Designing a minibinder against a Spirosoma TonB family protein

The site on this TonB family protein from Spirosoma poses a problem of mixed chemistry. It is built largely from strands, with helices and loops at the margins, and it sets aliphatic and aromatic side chains among charged residues and polar backbone groups. A binder has to bury the greasy surface while compensating any polar group that it takes out of water.

Target sequence: MVPDNVVYPVFPGGMTALQDYITANKRAVQSAIPSVFVEFVVDTDGKVIDSQCVILASGGAEADQEAVRLVTEMPVWQPGTIAGQPAPIKMVLPVTFIPGGQCAI

Starting binder, 76 residues: HYEYFFQHRNLDKPEEHYKLRLIKYFGFSFEEAKELLLSAKNVKNVKVYEEGDDKVIIFETRGEIYELRQIRKKIQ

A model of the two together, with the target as the first chain:
Amino acid sequence: MVPDNVVYPVFPGGMTALQDYITANKRAVQSAIPSVFVEFVVDTDGKVIDSQCVILASGGAEADQEAVRLVTEMPVWQPGTIAGQPAPIKMVLPVTFIPGGQCAI
Amino acid sequence: HYEYFFQHRNLDKPEEHYKLRLIKYFGFSFEEAKELLLSAKNVKNVKVYEEGDDKVIIFETRGEIYELRQIRKKIQ
């Protein structure tokens, strides 16, 4: 199976800016499992669709809530395309919580 | 020369034209993903194996079966 011509959404400023956003906005949480896989959708105009956030791998209630907040408060992305046409694109973000420090990822 | 990326698919939703693609979070390794999925309370039936050069995790969450696959793609 050959993948379609997918161009993934780009966070404004690229991966460095994404890391800076997470570091600057992530709040400390109390959790024995410090990482979360959060699934979200970037729509055709680059907005994260709040109602389609899904916790695929839970880090506990506080961590999960914070991961959802982080993705839903993101600025507008450069939207992705499938075969050259804007399309909603599902993304998965792993979020690591380290008390009192920057994100280690 | 090789690049690594992750492909994530919901195996229970068989639509051909995925508008749903997983692409890696920068700096997150396959081993970190494995440890997260093995430890998460809402994840069960975790299977970890290799297919050729790919490393694969099959897991169940929210009543659906997912694949997380680390793919090594030759760039030329």

Every structure here, and every gain, loss or tie, is a computational estimate rather than a measurement. Each mutant is made from the running best and compared with it. Residues belong to the binder unless marked as the target's.

1. With F28S/Y66D installed, the binder is predicted to be far inferior to the starting design. F28 had rested against target F37 and P94, and Y66 against target L56, whereas the mutant cannot be placed reliably. Trading two aromatic rings for small polar groups probably removes too much hydrophobic cover. The start remains the running best.

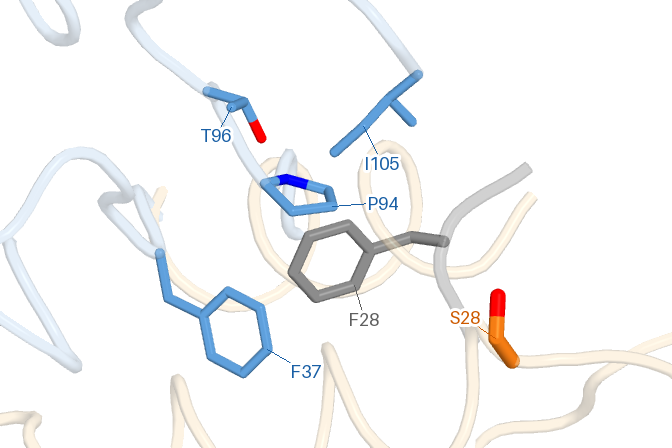
F28S on the earlier pose near target F37 and P94, with the old side chain gray, the new one orange and target residues blue. Each close-up shows one of several predicted models, with close polar atoms joined by dashes; the text goes by what most predictions agree on, which may be fewer bonds.

2. K19S/A40M makes predicted binding much weaker. K19 had only grazed target K90, while A40 sat against target A57, and now no convincing complex forms. An alanine meeting an alanine suggests a close approach with little room for methionine, although the lost lysine may also matter.

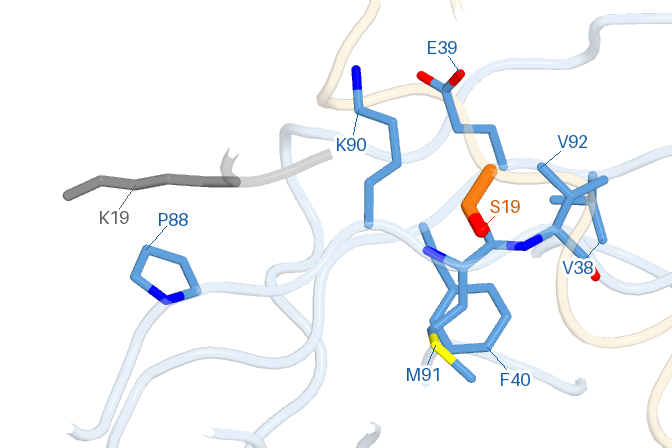
K19S laid onto the earlier pose, near target E39, K90 and M91.

3. For F28I/L37I, the computed result is a loss relative to the running best. I37 still meets target F37, but I28 reaches only target P94, giving up the phenylalanine's contact with F37. L36 also leaves target V36, and a new backbone hydrogen bond from K41 to target S58 does not compensate. The missing contact between aromatic rings is a plausible cause.

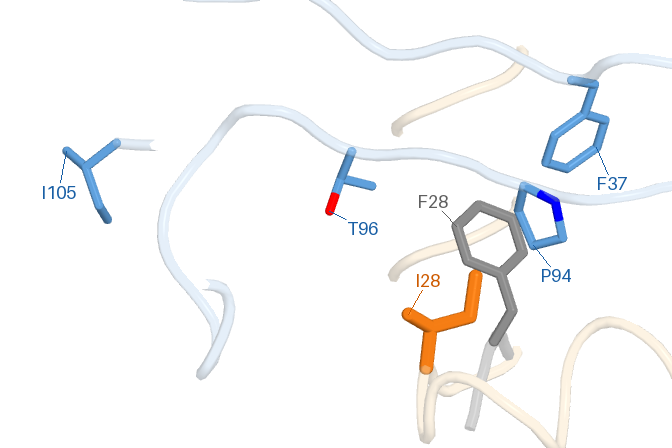
F28I beside target F37 and P94.

4. With F28V/T61F in place, a much poorer binder is expected. F28 had covered target F37 and P94, and T61 both touched target L56 and hydrogen-bonded to its backbone. The mutant has no dependable binding mode. Valine shortens the reach at one position while phenylalanine puts bulk in place of a hydroxyl at the other, and either could be responsible.

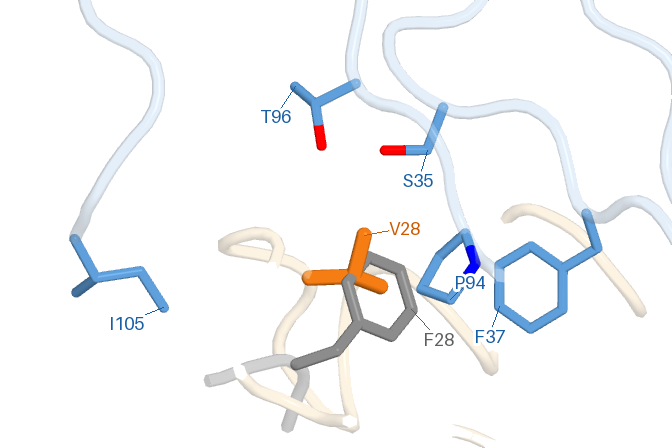
F28V with target S35, F37 and P94.

5. H8F/Y18L makes predicted binding stronger. On the first strand, F8 keeps the histidine's contact with target V92 and adds target L56, so a nonpolar ring now spans two aliphatic side chains. In a loop, L18 brushes target D4, V6, Y8 and I89, where tyrosine had no lasting contact. The ring offers the readier explanation, but the two effects cannot be separated. Both replacements are carried forward.

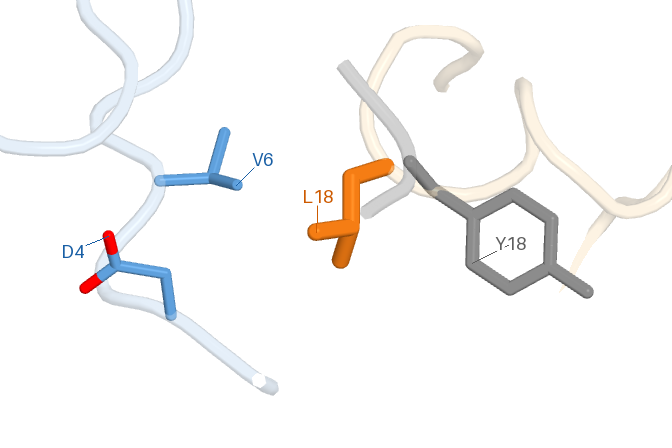
Y18L near target D4 and V6, with the old binder laid onto the new pose.

6. For L18R/L36H, modelled binding is about level with the running best. R18 settles against target V6, which leucine only brushed. In the helix, H36 gives up target V36 and F37, but touches target P34 and hydrogen-bonds to target S35. F28 also loses target F37, while Y25 gains packing and a hydrogen bond with target I105. The new contacts appear to balance the lost ones, and neither replacement is kept.

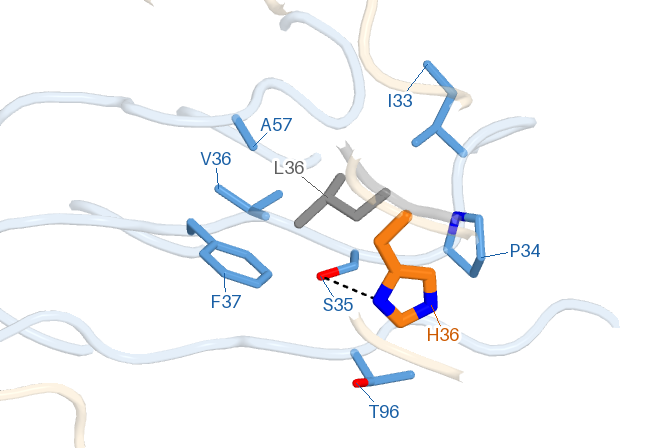
L36H among target P34, S35, V36 and F37.

7. Carrying F8K/V43I, the binder is predicted to be far worse. I43 lies against target A57 just as valine did, but K8 holds neither target L56 nor V92, though F6 picks up the latter. The likely cost is putting a flexible, charged side chain where a ring covered a nonpolar patch.

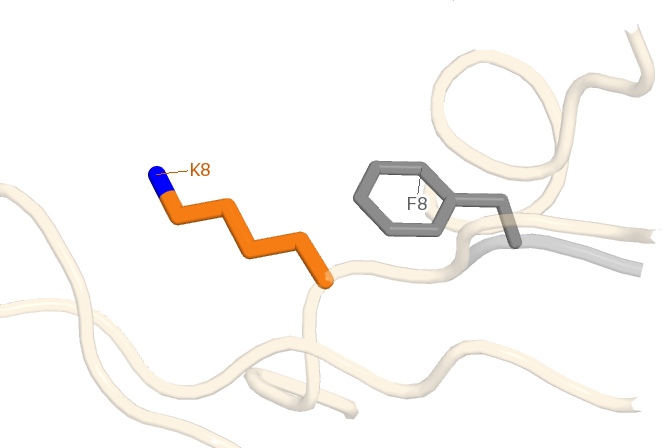
F8K with the old binder laid onto the new pose and no target residue near enough to draw.

8. V43A/T61I weakens predicted binding. A43 no longer reaches target A57. I61 touches target L56 and A57 but cannot make the threonine's hydrogen bond to the L56 backbone. Nearby, N42 loses its packing against target A57 and S58, and R62 exchanges contact with target V54 for a hydrogen bond to the backbone of target I55. The fit along this strand seems to loosen overall.

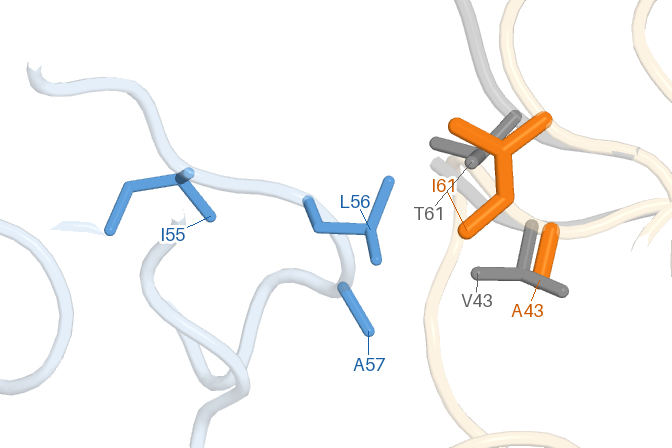
T61I and V43A beside target I55, L56 and A57.

9. For E32D/Q70E, the prediction is a gain over the running best. Neither position, one in the helix and one on the fifth strand, contacts the target consistently before or after. L22 does gain contact with target F37, so the effect may be indirect, but the contacts do not show how. Both replacements are kept.

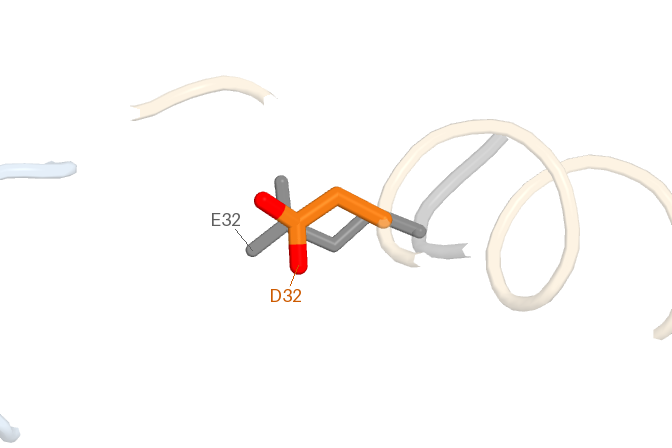
E32D, with no target residue close enough to be drawn.

10. With E15Q/Y25L installed, the binder is expected to be roughly equivalent. Position 15 stays off the interface. Y25 had lain against target P94 and I105 and hydrogen-bonded to target T96, whereas L25 finds the target's L18, I22 and L93. One hydrophobic resting place apparently substitutes for another. The running best is unchanged.

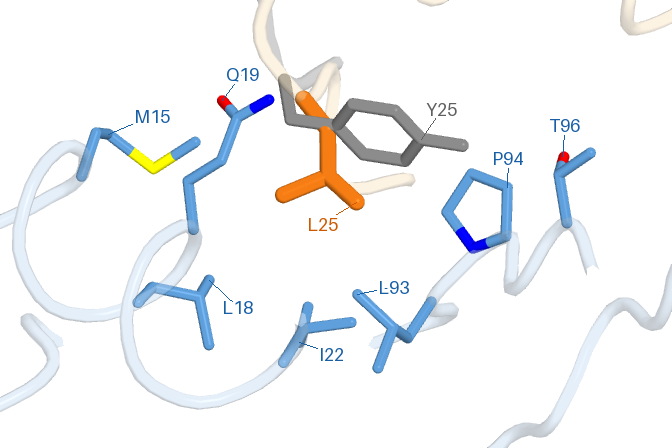
Y25L with target L18, I22, L93, P94 and T96.

11. L36S/L37Y makes modelled binding weaker. L36 had spread over target S35, V36 and F37, while serine touches target I33 and hydrogen-bonds to the S35 backbone. Y37 keeps target F37 and adds target A57, and I23 loses the target's L18. Histidine at 36 also gave up target V36 and F37 without a net penalty, so the cost may lie in serine's small size or tyrosine's bulk.

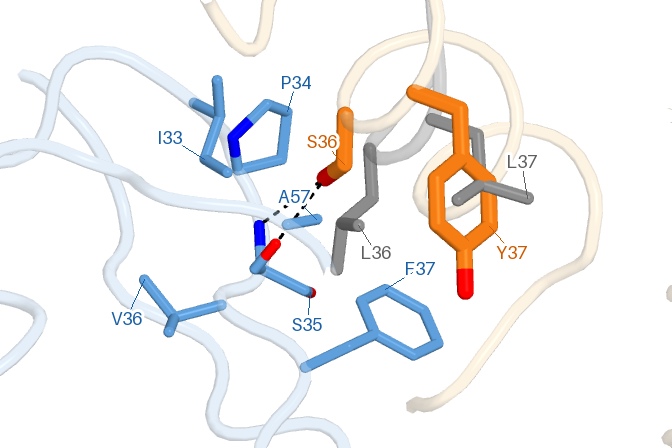
L36S and L37Y near target I33, S35, F37 and A57.

12. For F8Y/A40L, the computed outcome is a large loss. F8 had bridged target L56 and V92, with A40 against target A57, but the mutant finds no trustworthy placement. As with methionine, a larger residue at 40 may crowd the interface. The added hydroxyl at 8 could also be costly beside nonpolar side chains.

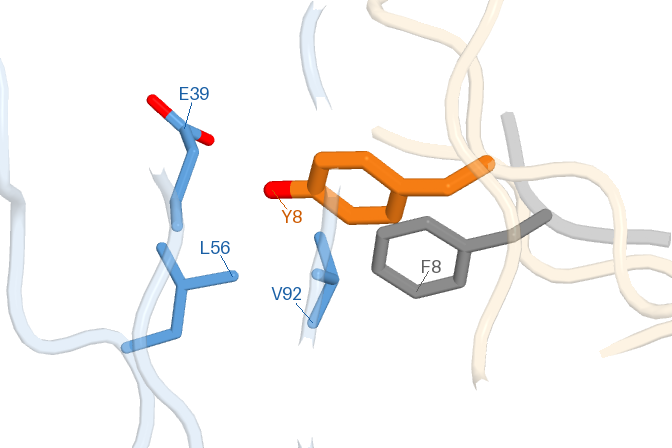
F8Y beside target E39, L56 and V92.

13. With F8Y/Y25D, the binder is predicted to be greatly inferior. Y8 keeps target V92 but exchanges target L56 for F37. D25 leaves target P94, T96 and I105 for target M15 and Q19, and K19 loses its backbone hydrogen bond with target K90. Since leucine was tolerated at 25, a carboxylate may suit this greasy region poorly, though F8Y could share the blame.

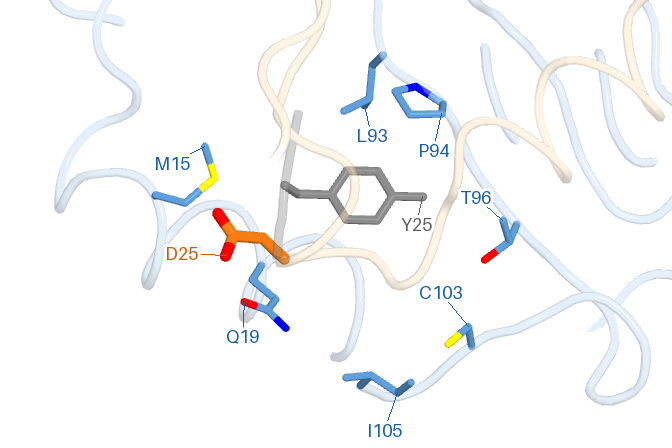
Y25D with target M15, Q19, P94, T96 and I105.

14. S39K/K41L strengthens predicted binding. K39 only skims target I33, as serine did. K41 had made glancing contact with target I33 and S58, whereas L41 nestles against I33 and forms a backbone-to-backbone hydrogen bond with S58. Aliphatic packing plausibly steadies the loop for that bond, although K39 may contribute too. This mutant becomes the running best.

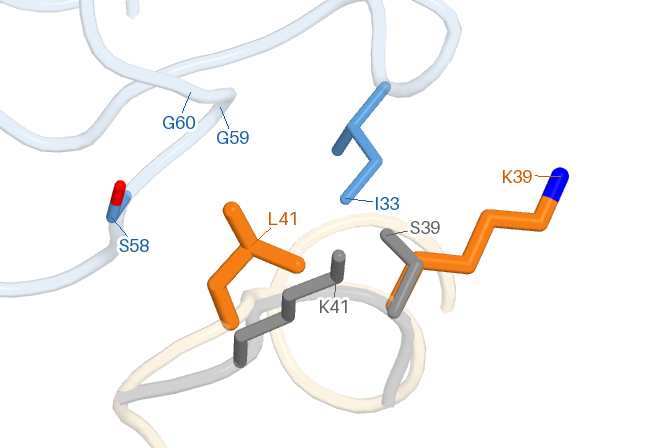
K41L and S39K near target I33, S58, G59 and G60.

15. For K19Q/R21Y, modelled binding falls far below the running best. K19 had lain against target I82, and R21 against target Y8 and M91, while their backbones paired with the target strand at K90 and V92. No reliable pose survives. The long side chains of lysine and arginine may serve here as packing groups that support the pairing.

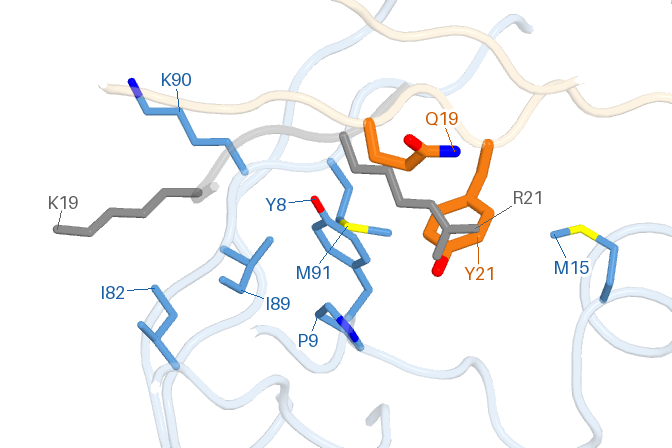
R21Y and K19Q laid onto the earlier pose, near target Y8, I82, K90 and M91.

16. With R21Y/G27D installed, a much weaker binder is expected. Y21 keeps target M91 and the backbone bond with target V92, but trades target Y8 and K90 for M15 and the P9 backbone. The pose shifts, taking K19 off target I82, L20 off target K90 and L22 off target F37. R21Y is common to two large losses, which suggests that the ring fits badly. Position 27 makes no steady contact either way, though losing glycine could strain its loop.

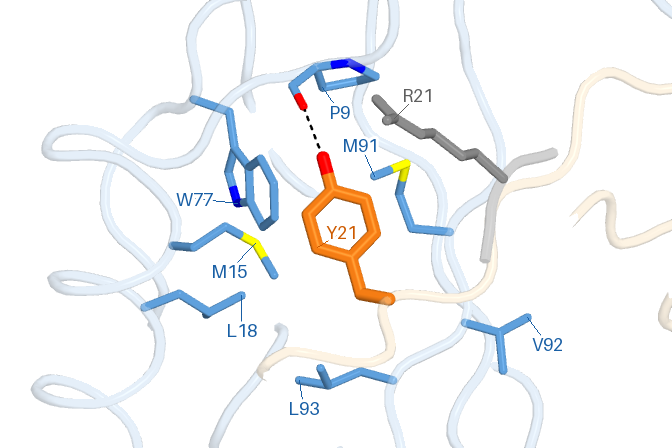
R21Y near target P9, M15, M91 and V92, with the old binder laid onto the new pose.

17. L20P/T61S makes predicted binding far weaker. P20 still touches target K90, but K19 loses its backbone bond to that residue and R21 loses target M91. Proline, with its constrained backbone and missing amide hydrogen, probably distorts the strand. S61 keeps the hydrogen bond to target L56 but loses the packing against it, which may add to the cost.

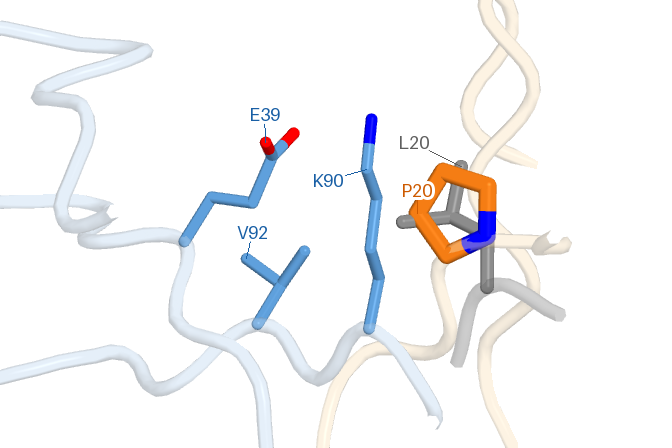
L20P beside target E39, K90 and V92.

The best design overall is mutant 14, which carries H8F/Y18L/E32D/S39K/K41L/Q70E. It is predicted to bind far better than the start, with a confidently modelled interface.

Final sequence: HYEYFFQFRNLDKPEEHLKLRLIKYFGFSFEDAKELLLKALNVKNVKVYEEGDDKVIIFETRGEIYELREIRKKIQ

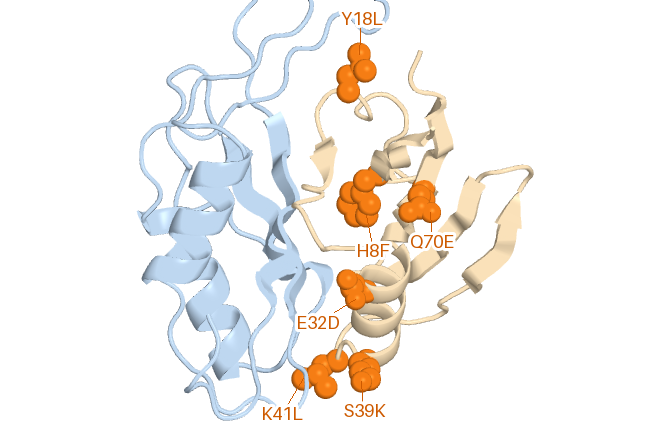
The final complex, with the target pale blue, the binder pale orange and side chains that differ from the start as orange spheres.

Because the replacements came in pairs, preferences at single positions are inferences. The predictions favor a binder that pairs its backbone with the target's and surrounds those bonds with nonpolar packing. K19, R21 and I23 pair with target K90 and V92, helped by long side chains at 19 and 21 and by an aliphatic residue at 23 that reaches target M15, L18 and F40. L41, N42 and T61 form a second set of hydrogen bonds, to the backbone of target I55, L56 and S58. Threonine suits 61 because it supplies both a hydroxyl and packing.

Around these anchors, the predictions favor phenylalanine at 8 across target L56 and V92, phenylalanine at 28 and leucines at 22, 36 and 37 around target F37, and leucine at 41 against target I33. Alanine at 40 and valine at 43 fit against target A57. There is some latitude for arginine at 18, leucine at 25 and histidine at 36. D32, K39 and E70 accompany predicted gains without a clear role at the interface. The changes the predictions disfavor are charge at 8 or 25, a hydroxyl on the ring at 8, loss of the ring at 28, bulk at 40, tyrosine at 21 and proline within the pairing strand.